Scientist: The target is an HMA domain-containing protein from Betaproteobacteria.

Target sequence: MPPTHAPSTTPRPSAASIQHITLERDCQGCTSILRLELPRGGPAMAHQIGKARHRTADSSASAPLPAAEFEALAQALVAAGFFSMADVYQDESLADGAWATVTVRHAGGTHSVFRREDAGPEALKALEAALDALQARLHFVPVQR

Starting minibinder: SEKEIKKLKKELKKLKKELKKLYEKLKKEEAKNGKASSKLKAKFAAALAKFILIFGPLQKYIDDPEVIKELIEFQDKMYEEAQQ

Predicted complex (target, then binder):
């Protein structure tokens, strides 16, 4: 029996390599898609993306993004094992409800995780809740266009 | 706000206690079996992610530098365990 020296363990992205974090939320019956975009170095962007069938307009807002907030999210993503999560978590018997997608861009690429309703790891739900909380405490001002 | 900061400090203390318990369980399972169960690892990962997310931004509202140092060292130790 060979020792436990598997072919190289794929290095996980480091927190420092994380460049951009996005949370997108939508639901059955929602008139807009909500997107929070967090680039390293800021600013944070909050978008409301309208849907033609509801005649909702696009809107955007920006806020300063403290470096400490981004760094905590980046470290939490690594600690949670985000980059080892599946692409999709859903109960196939549920076609409606609410869903969220977390997308993280890092030096080596991009990983996106879609989650519907209560499916998925507790760590992913905690990350999403933290993003919601961050959005609520940042000082967003509308972007004029 | 001061109320919000107090609430977050309480939650951080709660998470630290939970992480200590989970860490000890992880170490016992690793010693016995060479690895910890996936369920235990998932609970640890979730608790650690929550801790990191609260502690990072809260640091500037903690006055005692020895408390900050203790929490940083604790977080680093937990983070190292999560990397295994």
């Amino acid at each position: 029996m060979p020792p436990t020296h598997a072919p190289s363990t794929t290095p996980r992205p480091s927190a420092a390599s994380i460049q951009h974090i996005t949370l997108e939320r939508d639901c059955q019956g929602c008139t807009s898609i909500l997107r929070l975009e967090l680039p390293r170095g800021g600013p944070a962007m909050a978008h409301q993306i309208g849907k033609a069938r509801h005649r909702t307009a696009d809107s955007s807002a920006s806020a300063p993004l403290p470096a400490a907030e981004f760094e905590a999210l980046a470290q939490a993503l690594v600690a949670a094992g985000f980059f080892s999560m599946a692409d999709v978590y859903q109960d196939e018997s549920l076609a409606d409800g609410a869903w969220a997608t977390v997308t993280v861009r890092h030096a080596g690429g991009t990983h996106s995780v879609f989650r519907r309703e209560d499916a998925g790891p507790e760590a992913l739900k905690a990350l999403e809740a933290a993003l919601d909380a961050l959005q609520a405490r940042l000082h967003f001002v509308p972007v004029q266009r | 706000s001061e109320k919000e900061i107090k609430k977050l400090k309480k939650e951080l203390k709660k998470l630290k206690k939970e992480l200590k318990k989970l860490y000890e369980k992880l170490k016992k399972e690793e010693a016995k079996n060479g690895k910890a169960s996936s369920k235990l690892k998932a609970k640890f990962a979730a608790a650690l992610a929550k801790f990191i997310l609260i502690f990072g931004p809260l640091q500037k509202y903690i006055d005692d530098p020895e408390v900050i140092k203790e929490l940083i060292e604790f977080q680093d130790k937990m983070y190292e365990e999560a990397q295994q």

Colleague: Every structure and binding outcome here is predicted, not measured.

Scientist: Does the binder's Tyr79 to Leu variant bind better or worse than the starting design?

Colleague: Worse; predicted binding drops. Tyr79, on the binder's third helix, lies against the target's Gln75, Val78 and Ala79. Leucine keeps only Ala79, probably because it cannot span as much surface as the ring. The starting design remains the template, the best so far, on which each trial builds.

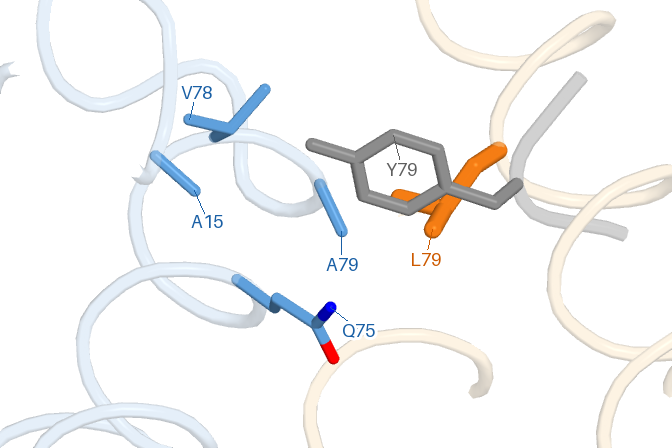
Binder Tyr79 to Leu, with the old side chain gray, the new one orange, and target Ala15, Gln75, Val78 and Ala79 blue. Each close-up shows one of several predicted models, with close polar atoms joined by dashes; the text follows the consensus of the predictions, so the two can differ.

Scientist: Do Ala49 to Arg and Ile52 to Thr together help or hurt?

Colleague: They hurt badly in the prediction. Both sit on the binder's second helix, where Ala49 grazes target Ala76 and Ala80, and Ile52 covers target Ala72, Gln75 and Ala76. The variant cannot be placed reliably. Added charge and polarity may suit this alanine-rich surface poorly.

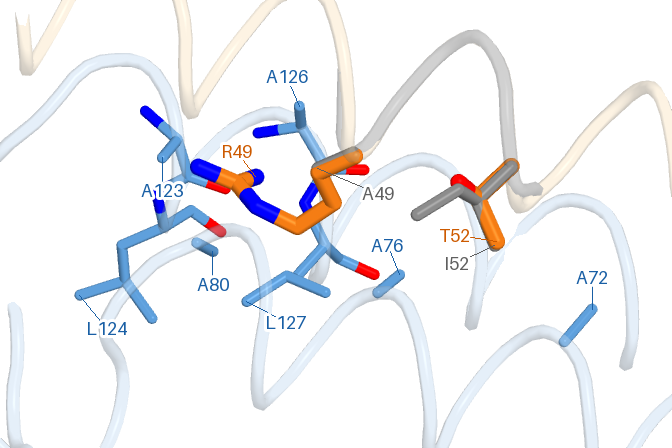
Binder Ala49 to Arg and Ile52 to Thr, overlaid on the template's pose near target Ala72, Ala76 and Ala80.

Scientist: Tell me plainly whether Leu53 to Ile with Pro57 to Ile helps or harms the binder.

Colleague: It harms predicted binding severely. In the template, Leu53 rests on target Leu73, Ala76 and Ala130, and Pro57 meets target Glu69. No dependable arrangement emerges for the variant, so I cannot separate reshaping the leucine from removing the proline.

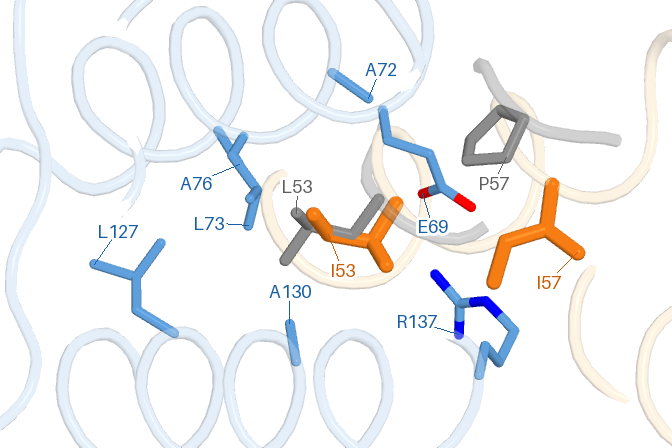
Binder Leu53 to Ile and Pro57 to Ile, with target Glu69, Leu73, Ala76 and Ala130.

Scientist: Is the binder better or worse with Ile52 to Arg and Tyr79 to Lys?

Colleague: Far worse, as modelled. The original pair covers target Ala72, Gln75, Ala76, Val78 and Ala79, while the variant's position is uncertain. Burying charges on that largely nonpolar stretch is probably costly.

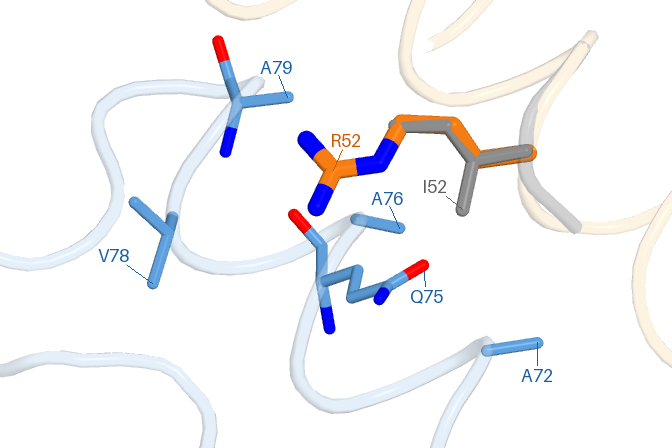
Binder Ile52 to Arg, overlaid on the template's pose near target Ala72, Gln75 and Ala76.

Scientist: Does Ala45 to Gln help or hurt?

Colleague: It helps predicted binding, and Gln45 joins the template. Both side chains touch target Ala80 from the binder's second helix. Glutamine is longer and can form hydrogen bonds, but no new partner appears, so the contacts leave the gain unexplained.

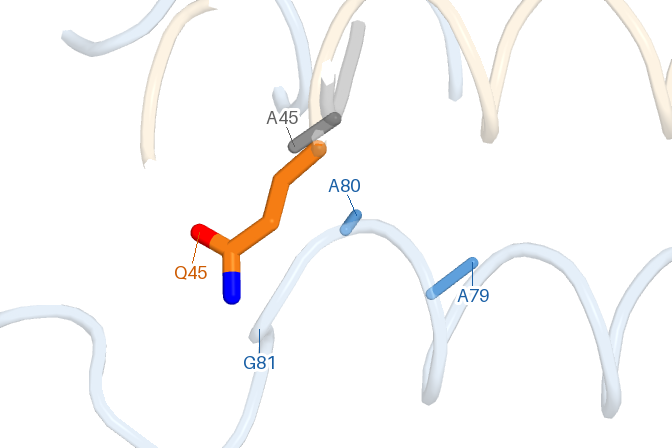
Binder Ala45 to Gln, with target Ala79, Ala80 and Gly81.

Scientist: Does pairing Leu48 to Arg with Leu53 to Ile help or harm binding?

Colleague: It is predicted to do great harm. Binder Leu48 normally leans on target Ala79, and Leu53 on target Leu73, Ala76 and Ala130. The variant has no trustworthy placement. Arginine may be unwelcome beside that alanine, but neither mutation is isolated.

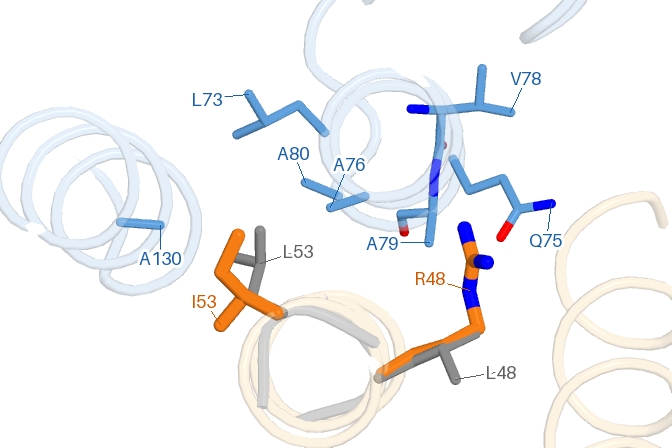
Binder Leu48 to Arg and Leu53 to Ile, overlaid on the template's pose near target Leu73, Ala79 and Ala130.

Scientist: I'm deciding whether to order Leu53 to Tyr. Better or worse than the template?

Colleague: Much worse; computed binding falls sharply. Tyrosine retains target Ala130 but loses Leu73 and Ala76. Its rigid ring is probably too bulky for the space leucine occupies.

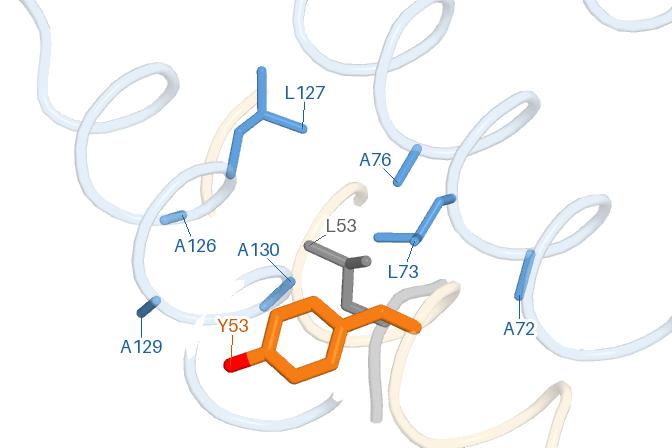
Binder Leu53 to Tyr, with target Leu73, Ala76 and Ala130.

Scientist: Does Ala49 to Val help or hurt?

Colleague: It helps, by the prediction, and Val49 is carried forward. Alanine here contacts target Ala80, whereas valine reaches Ala76, Ala79, Ala80 and Leu127. Binder Leu53 also picks up target Ala72. The extra methyl groups plausibly fill room left by the target's small side chains.

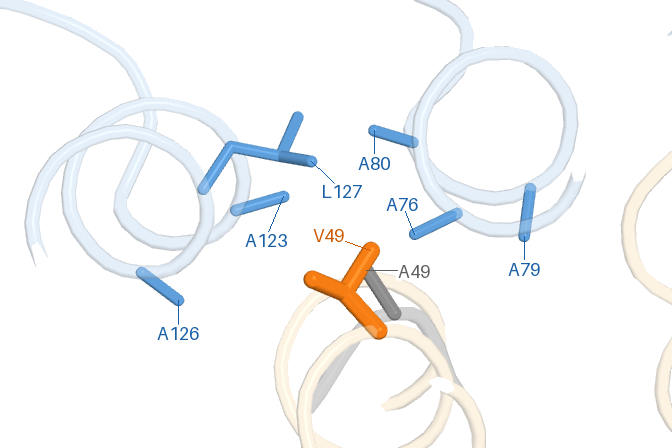
Binder Ala49 to Val, with target Ala76, Ala79, Ala80 and Leu127.

Scientist: On this template, does Tyr79 to Leu help or harm?

Colleague: Neither, really; predicted binding is similar, and Tyr79 stays. Leucine again keeps target Ala79 while giving up Gln75 and Val78. Perhaps the interface with Gln45 and Val49 depends less on the ring.

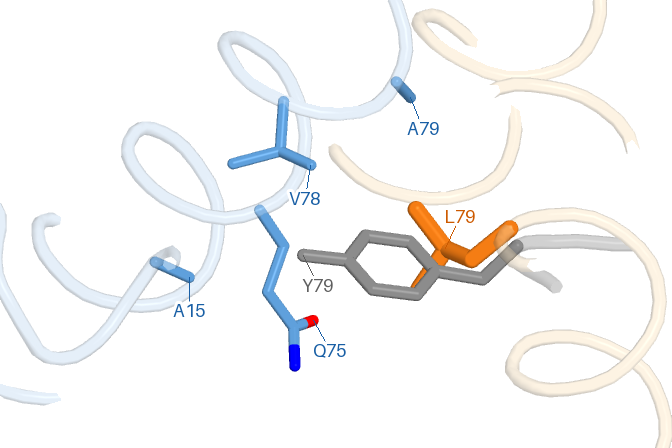
Binder Tyr79 to Leu, with target Gln75, Val78 and Ala79.

Scientist: Is binding better or worse after changing the binder's own Gln75 to Tyr?

Colleague: Worse, as predicted. This third-helix glutamine hydrogen-bonds to the target's Gln75, while tyrosine only brushes target Gln75 and Ala79. Elsewhere, binder Gln45 gains hydrogen bonds to the backbone of target Ala79 and Ala80. However, target Ala72 trades binder Ile52 and Leu53 for Pro57, and binder Ala46 loses target Ala123. The lost bond and disturbed packing may outweigh the gains.

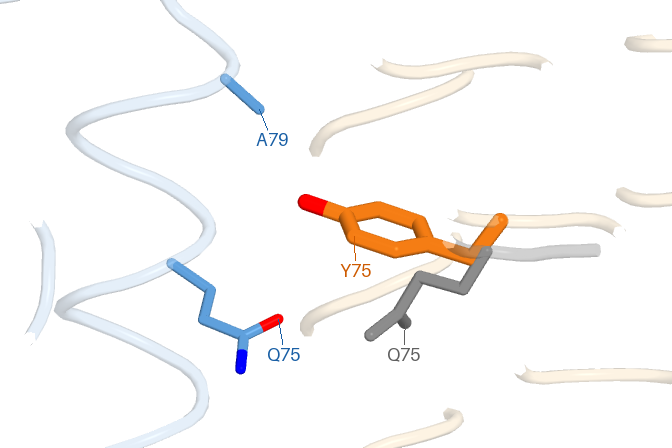
Binder Gln75 to Tyr, with target Gln75 and Ala79.

Scientist: Does Leu53 to Lys help or hurt?

Colleague: It hurts predicted binding greatly. The template's leucine nestles among target Ala72, Leu73, Ala76, Leu127 and Ala130, and with lysine no convincing complex forms. That nonpolar patch presumably offers nothing to compensate a buried charge.

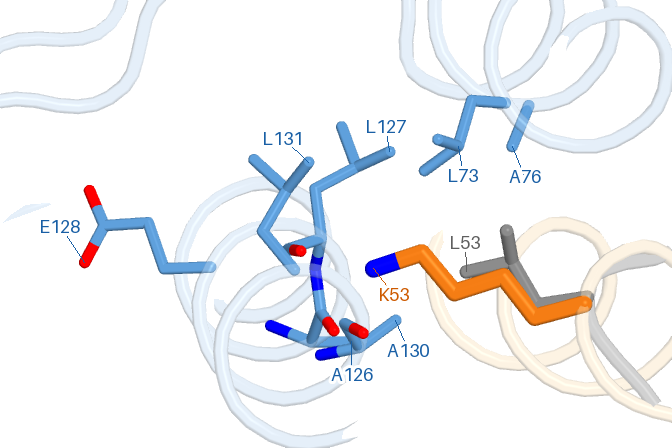
Binder Leu53 to Lys, overlaid on the template's pose near target Leu73, Ala76, Leu127 and Ala130.

Scientist: Tell me whether Ala42 to Thr with Glu66 to Asp helps or harms.

Colleague: It helps in the model, and both enter the template. Binder Ala42, on the second helix, has no consistent partner, but threonine touches target Pro121 and hydrogen-bonds to the backbone of Glu122 and Ala123. Binder position 66, on the third helix, makes no lasting contact either way. Binder Val49 gains target Ala126 and binder Ala82 gains target Ala79, while binder Lys50, Leu53 and Pro57 lose target Ala126, Leu127 and Glu69, respectively. Threonine's hydroxyl is a plausible explanation, though the mutations are not tried separately.

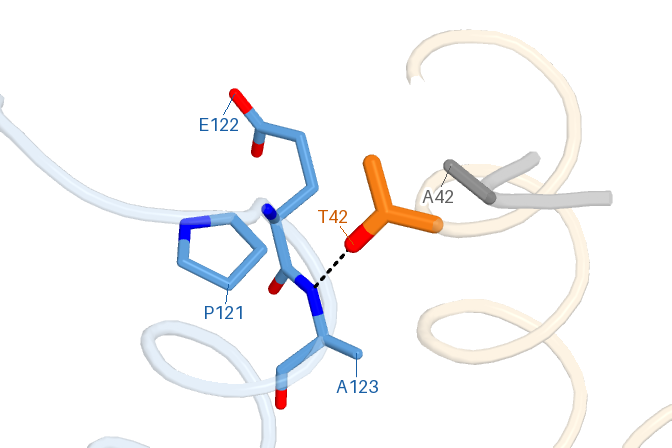
Binder Ala42 to Thr, with target Pro121, Glu122 and Ala123.

Scientist: Better or worse with Lys41 to Met and Asp63 to Glu?

Colleague: Neither; expected binding is about the same, so the template stands. Binder position 41 is on the second helix and 63 is in a loop, and neither engages the target consistently, before or after.

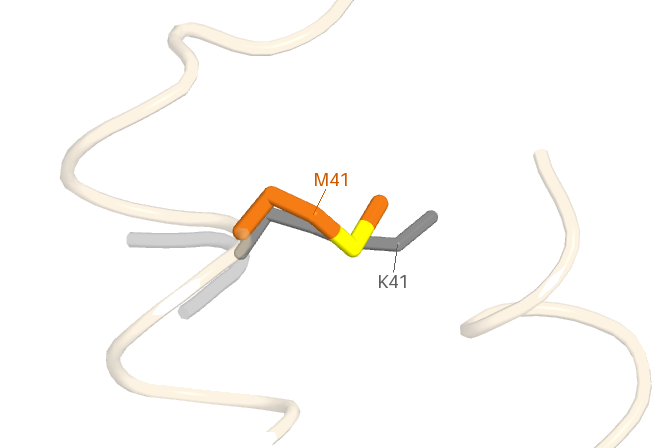
Binder Lys41 to Met, with no target residue near enough to draw.

Scientist: Does Leu48 to Val help or hurt?

Colleague: It hurts a great deal, by the prediction. Leucine rests against target Ala79, which the shorter valine hardly reaches. Binder Val49 and Lys50 gain target Ala79 and Ala126, respectively, but binder Thr42 loses its hydrogen bonds to the target backbone. That suggests the binder sits differently, which may matter more than the shortening itself.

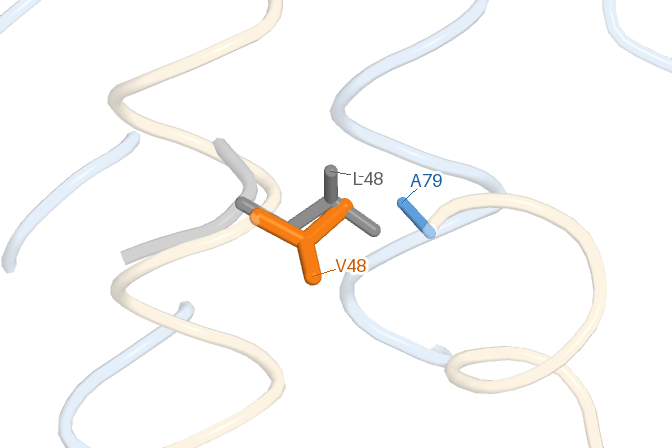
Binder Leu48 to Val, with target Ala79.

Scientist: Plainly, does Thr42 to Ser help or harm?

Colleague: Neither, really, in the prediction, and Thr42 stays. Serine loses target Pro121 but keeps the hydrogen bonds to the backbone of Glu122 and Ala123. The shared hydroxyl seems to matter more than threonine's methyl group.

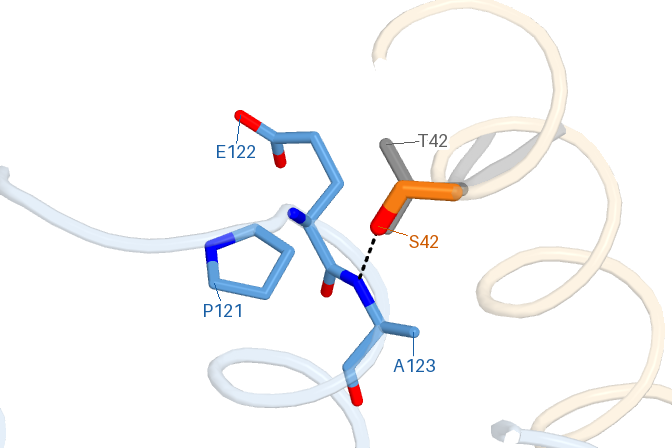
Binder Thr42 to Ser, with target Pro121, Glu122 and Ala123.

Scientist: Does Leu48 to Val with Leu53 to Ile bind better or worse than the template?

Colleague: Better; predicted binding improves, and both are kept. Binder Val48 still only skims target Ala79. Ile53 holds leucine's contacts with target Ala72, Leu73 and Ala76 and adds Ala130, while binder Thr42 retains its hydrogen bonds. Since Val48 alone fares so badly on the same template, Ile53 makes the difference here, perhaps by seating the helix more snugly. Its earlier pairings fare badly and it is never tried alone, so the benefit may depend on its neighbours.

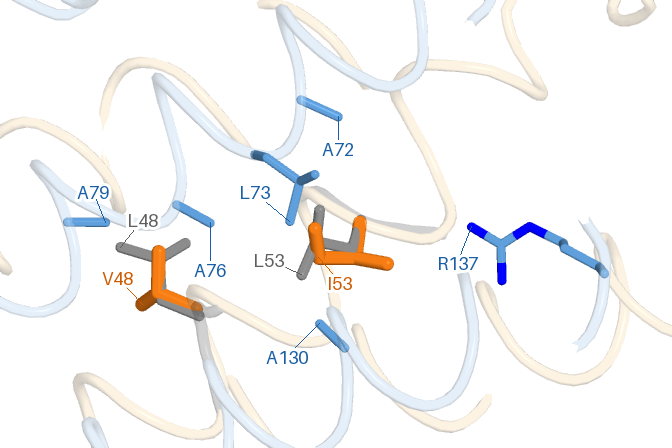
Binder Leu48 to Val and Leu53 to Ile, with target Ala72, Leu73, Ala76, Ala79 and Ala130.

Scientist: Does Glu30 to Ile help or hurt?

Colleague: Neither, as computed, and the template is unchanged. This position on the binder's first helix has no stable contact with the target, whether charged or nonpolar.

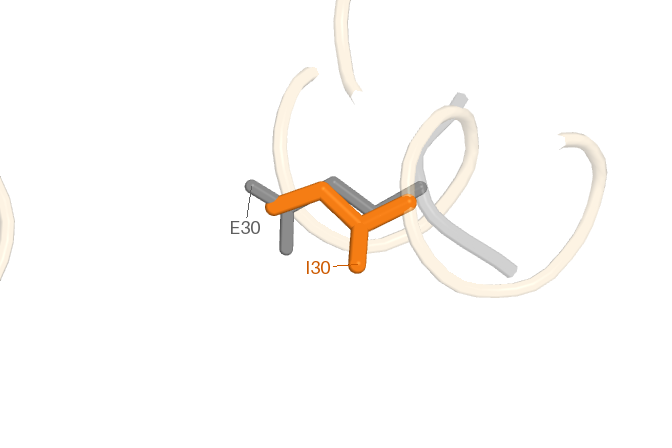
Binder Glu30 to Ile, with no target residue close enough to show.

Scientist: Do Thr42 to Met and Ile52 to Gln help or harm?

Colleague: They harm predicted binding severely, leaving the binder's placement unresolved. Methionine lacks the hydroxyl that bonds to the backbone of target Glu122 and Ala123. Glutamine puts a polar amide where isoleucine covers target Ala72, Gln75 and Ala76. Either or both could be responsible.

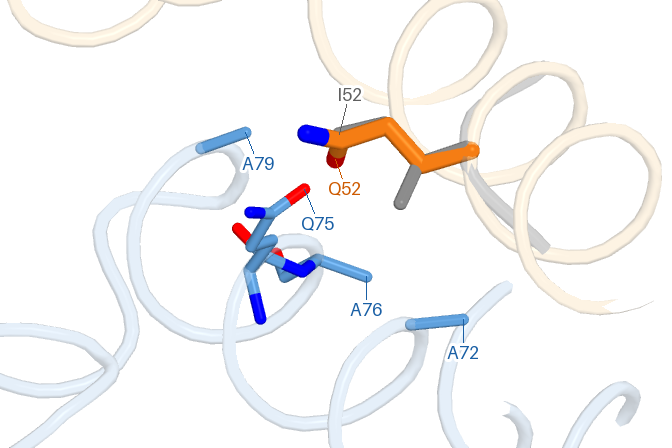
Binder Ile52 to Gln, with target Ala72, Gln75, Ala76 and Ala79.

Scientist: Is Ile72 to Thr better or worse?

Colleague: Neither; modelled binding is about level, so Ile72 stays. Neither side chain at this position on the binder's third helix makes a persistent target contact.

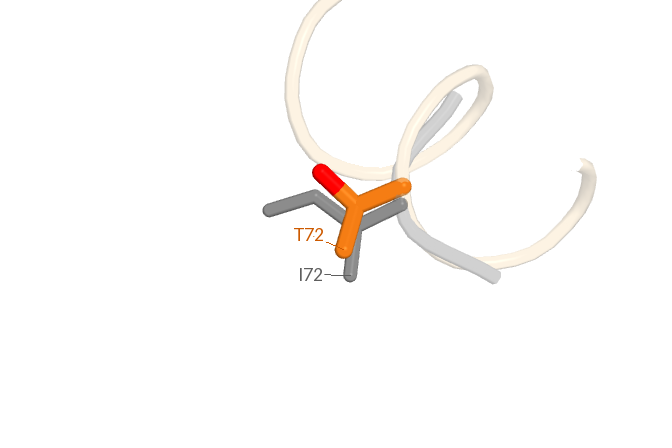
Binder Ile72 to Thr, with no target residue within drawing range.

Scientist: Which design comes out best overall?

Colleague: The one carrying Thr42, Gln45, Val48, Val49, Ile53 and Asp66. It is predicted to bind far better than the start, with a confidently modelled interface.

Its sequence is: SEKEIKKLKKELKKLKKELKKLYEKLKKEEAKNGKASSKLKTKFQAAVVKFIIIFGPLQKYIDDPDVIKELIEFQDKMYEEAQQ

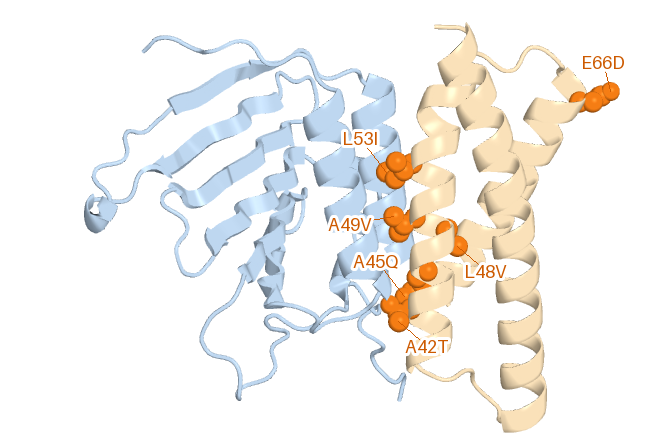
The whole final complex, with the target pale blue, the binder pale orange, and side chains that differ from the start as orange spheres.

Scientist: What does this target want from a binder?

Colleague: The predictions favor compact nonpolar side chains against its alanine-rich helices. The binder's second helix supplies the centre: Val49 on target Ala76, Ala80, Ala126 and Leu127, Ile52 on target Ala72, Gln75 and Ala76, and Ile53 reaching target Leu73 and Ala130. Binder positions 48 and 53 are best chosen together, since Val48 is favored with Ile53 but not with Leu53.

Around that centre, they favor a small hydroxyl-bearing residue at binder position 42 for the backbone of target Glu122 and Ala123, and glutamine at binder positions 45 and 75. Binder Tyr79 covers target Gln75, Val78 and Ala79, though leucine does about as well on one template.

They disfavor lysine or tyrosine at binder position 53 and tyrosine at 75. Variants with arginine at 48 or 49, or a polar or charged residue at 52, also fare badly, although each carries a second mutation. Variants altered only away from the interface leave predicted binding about where it is.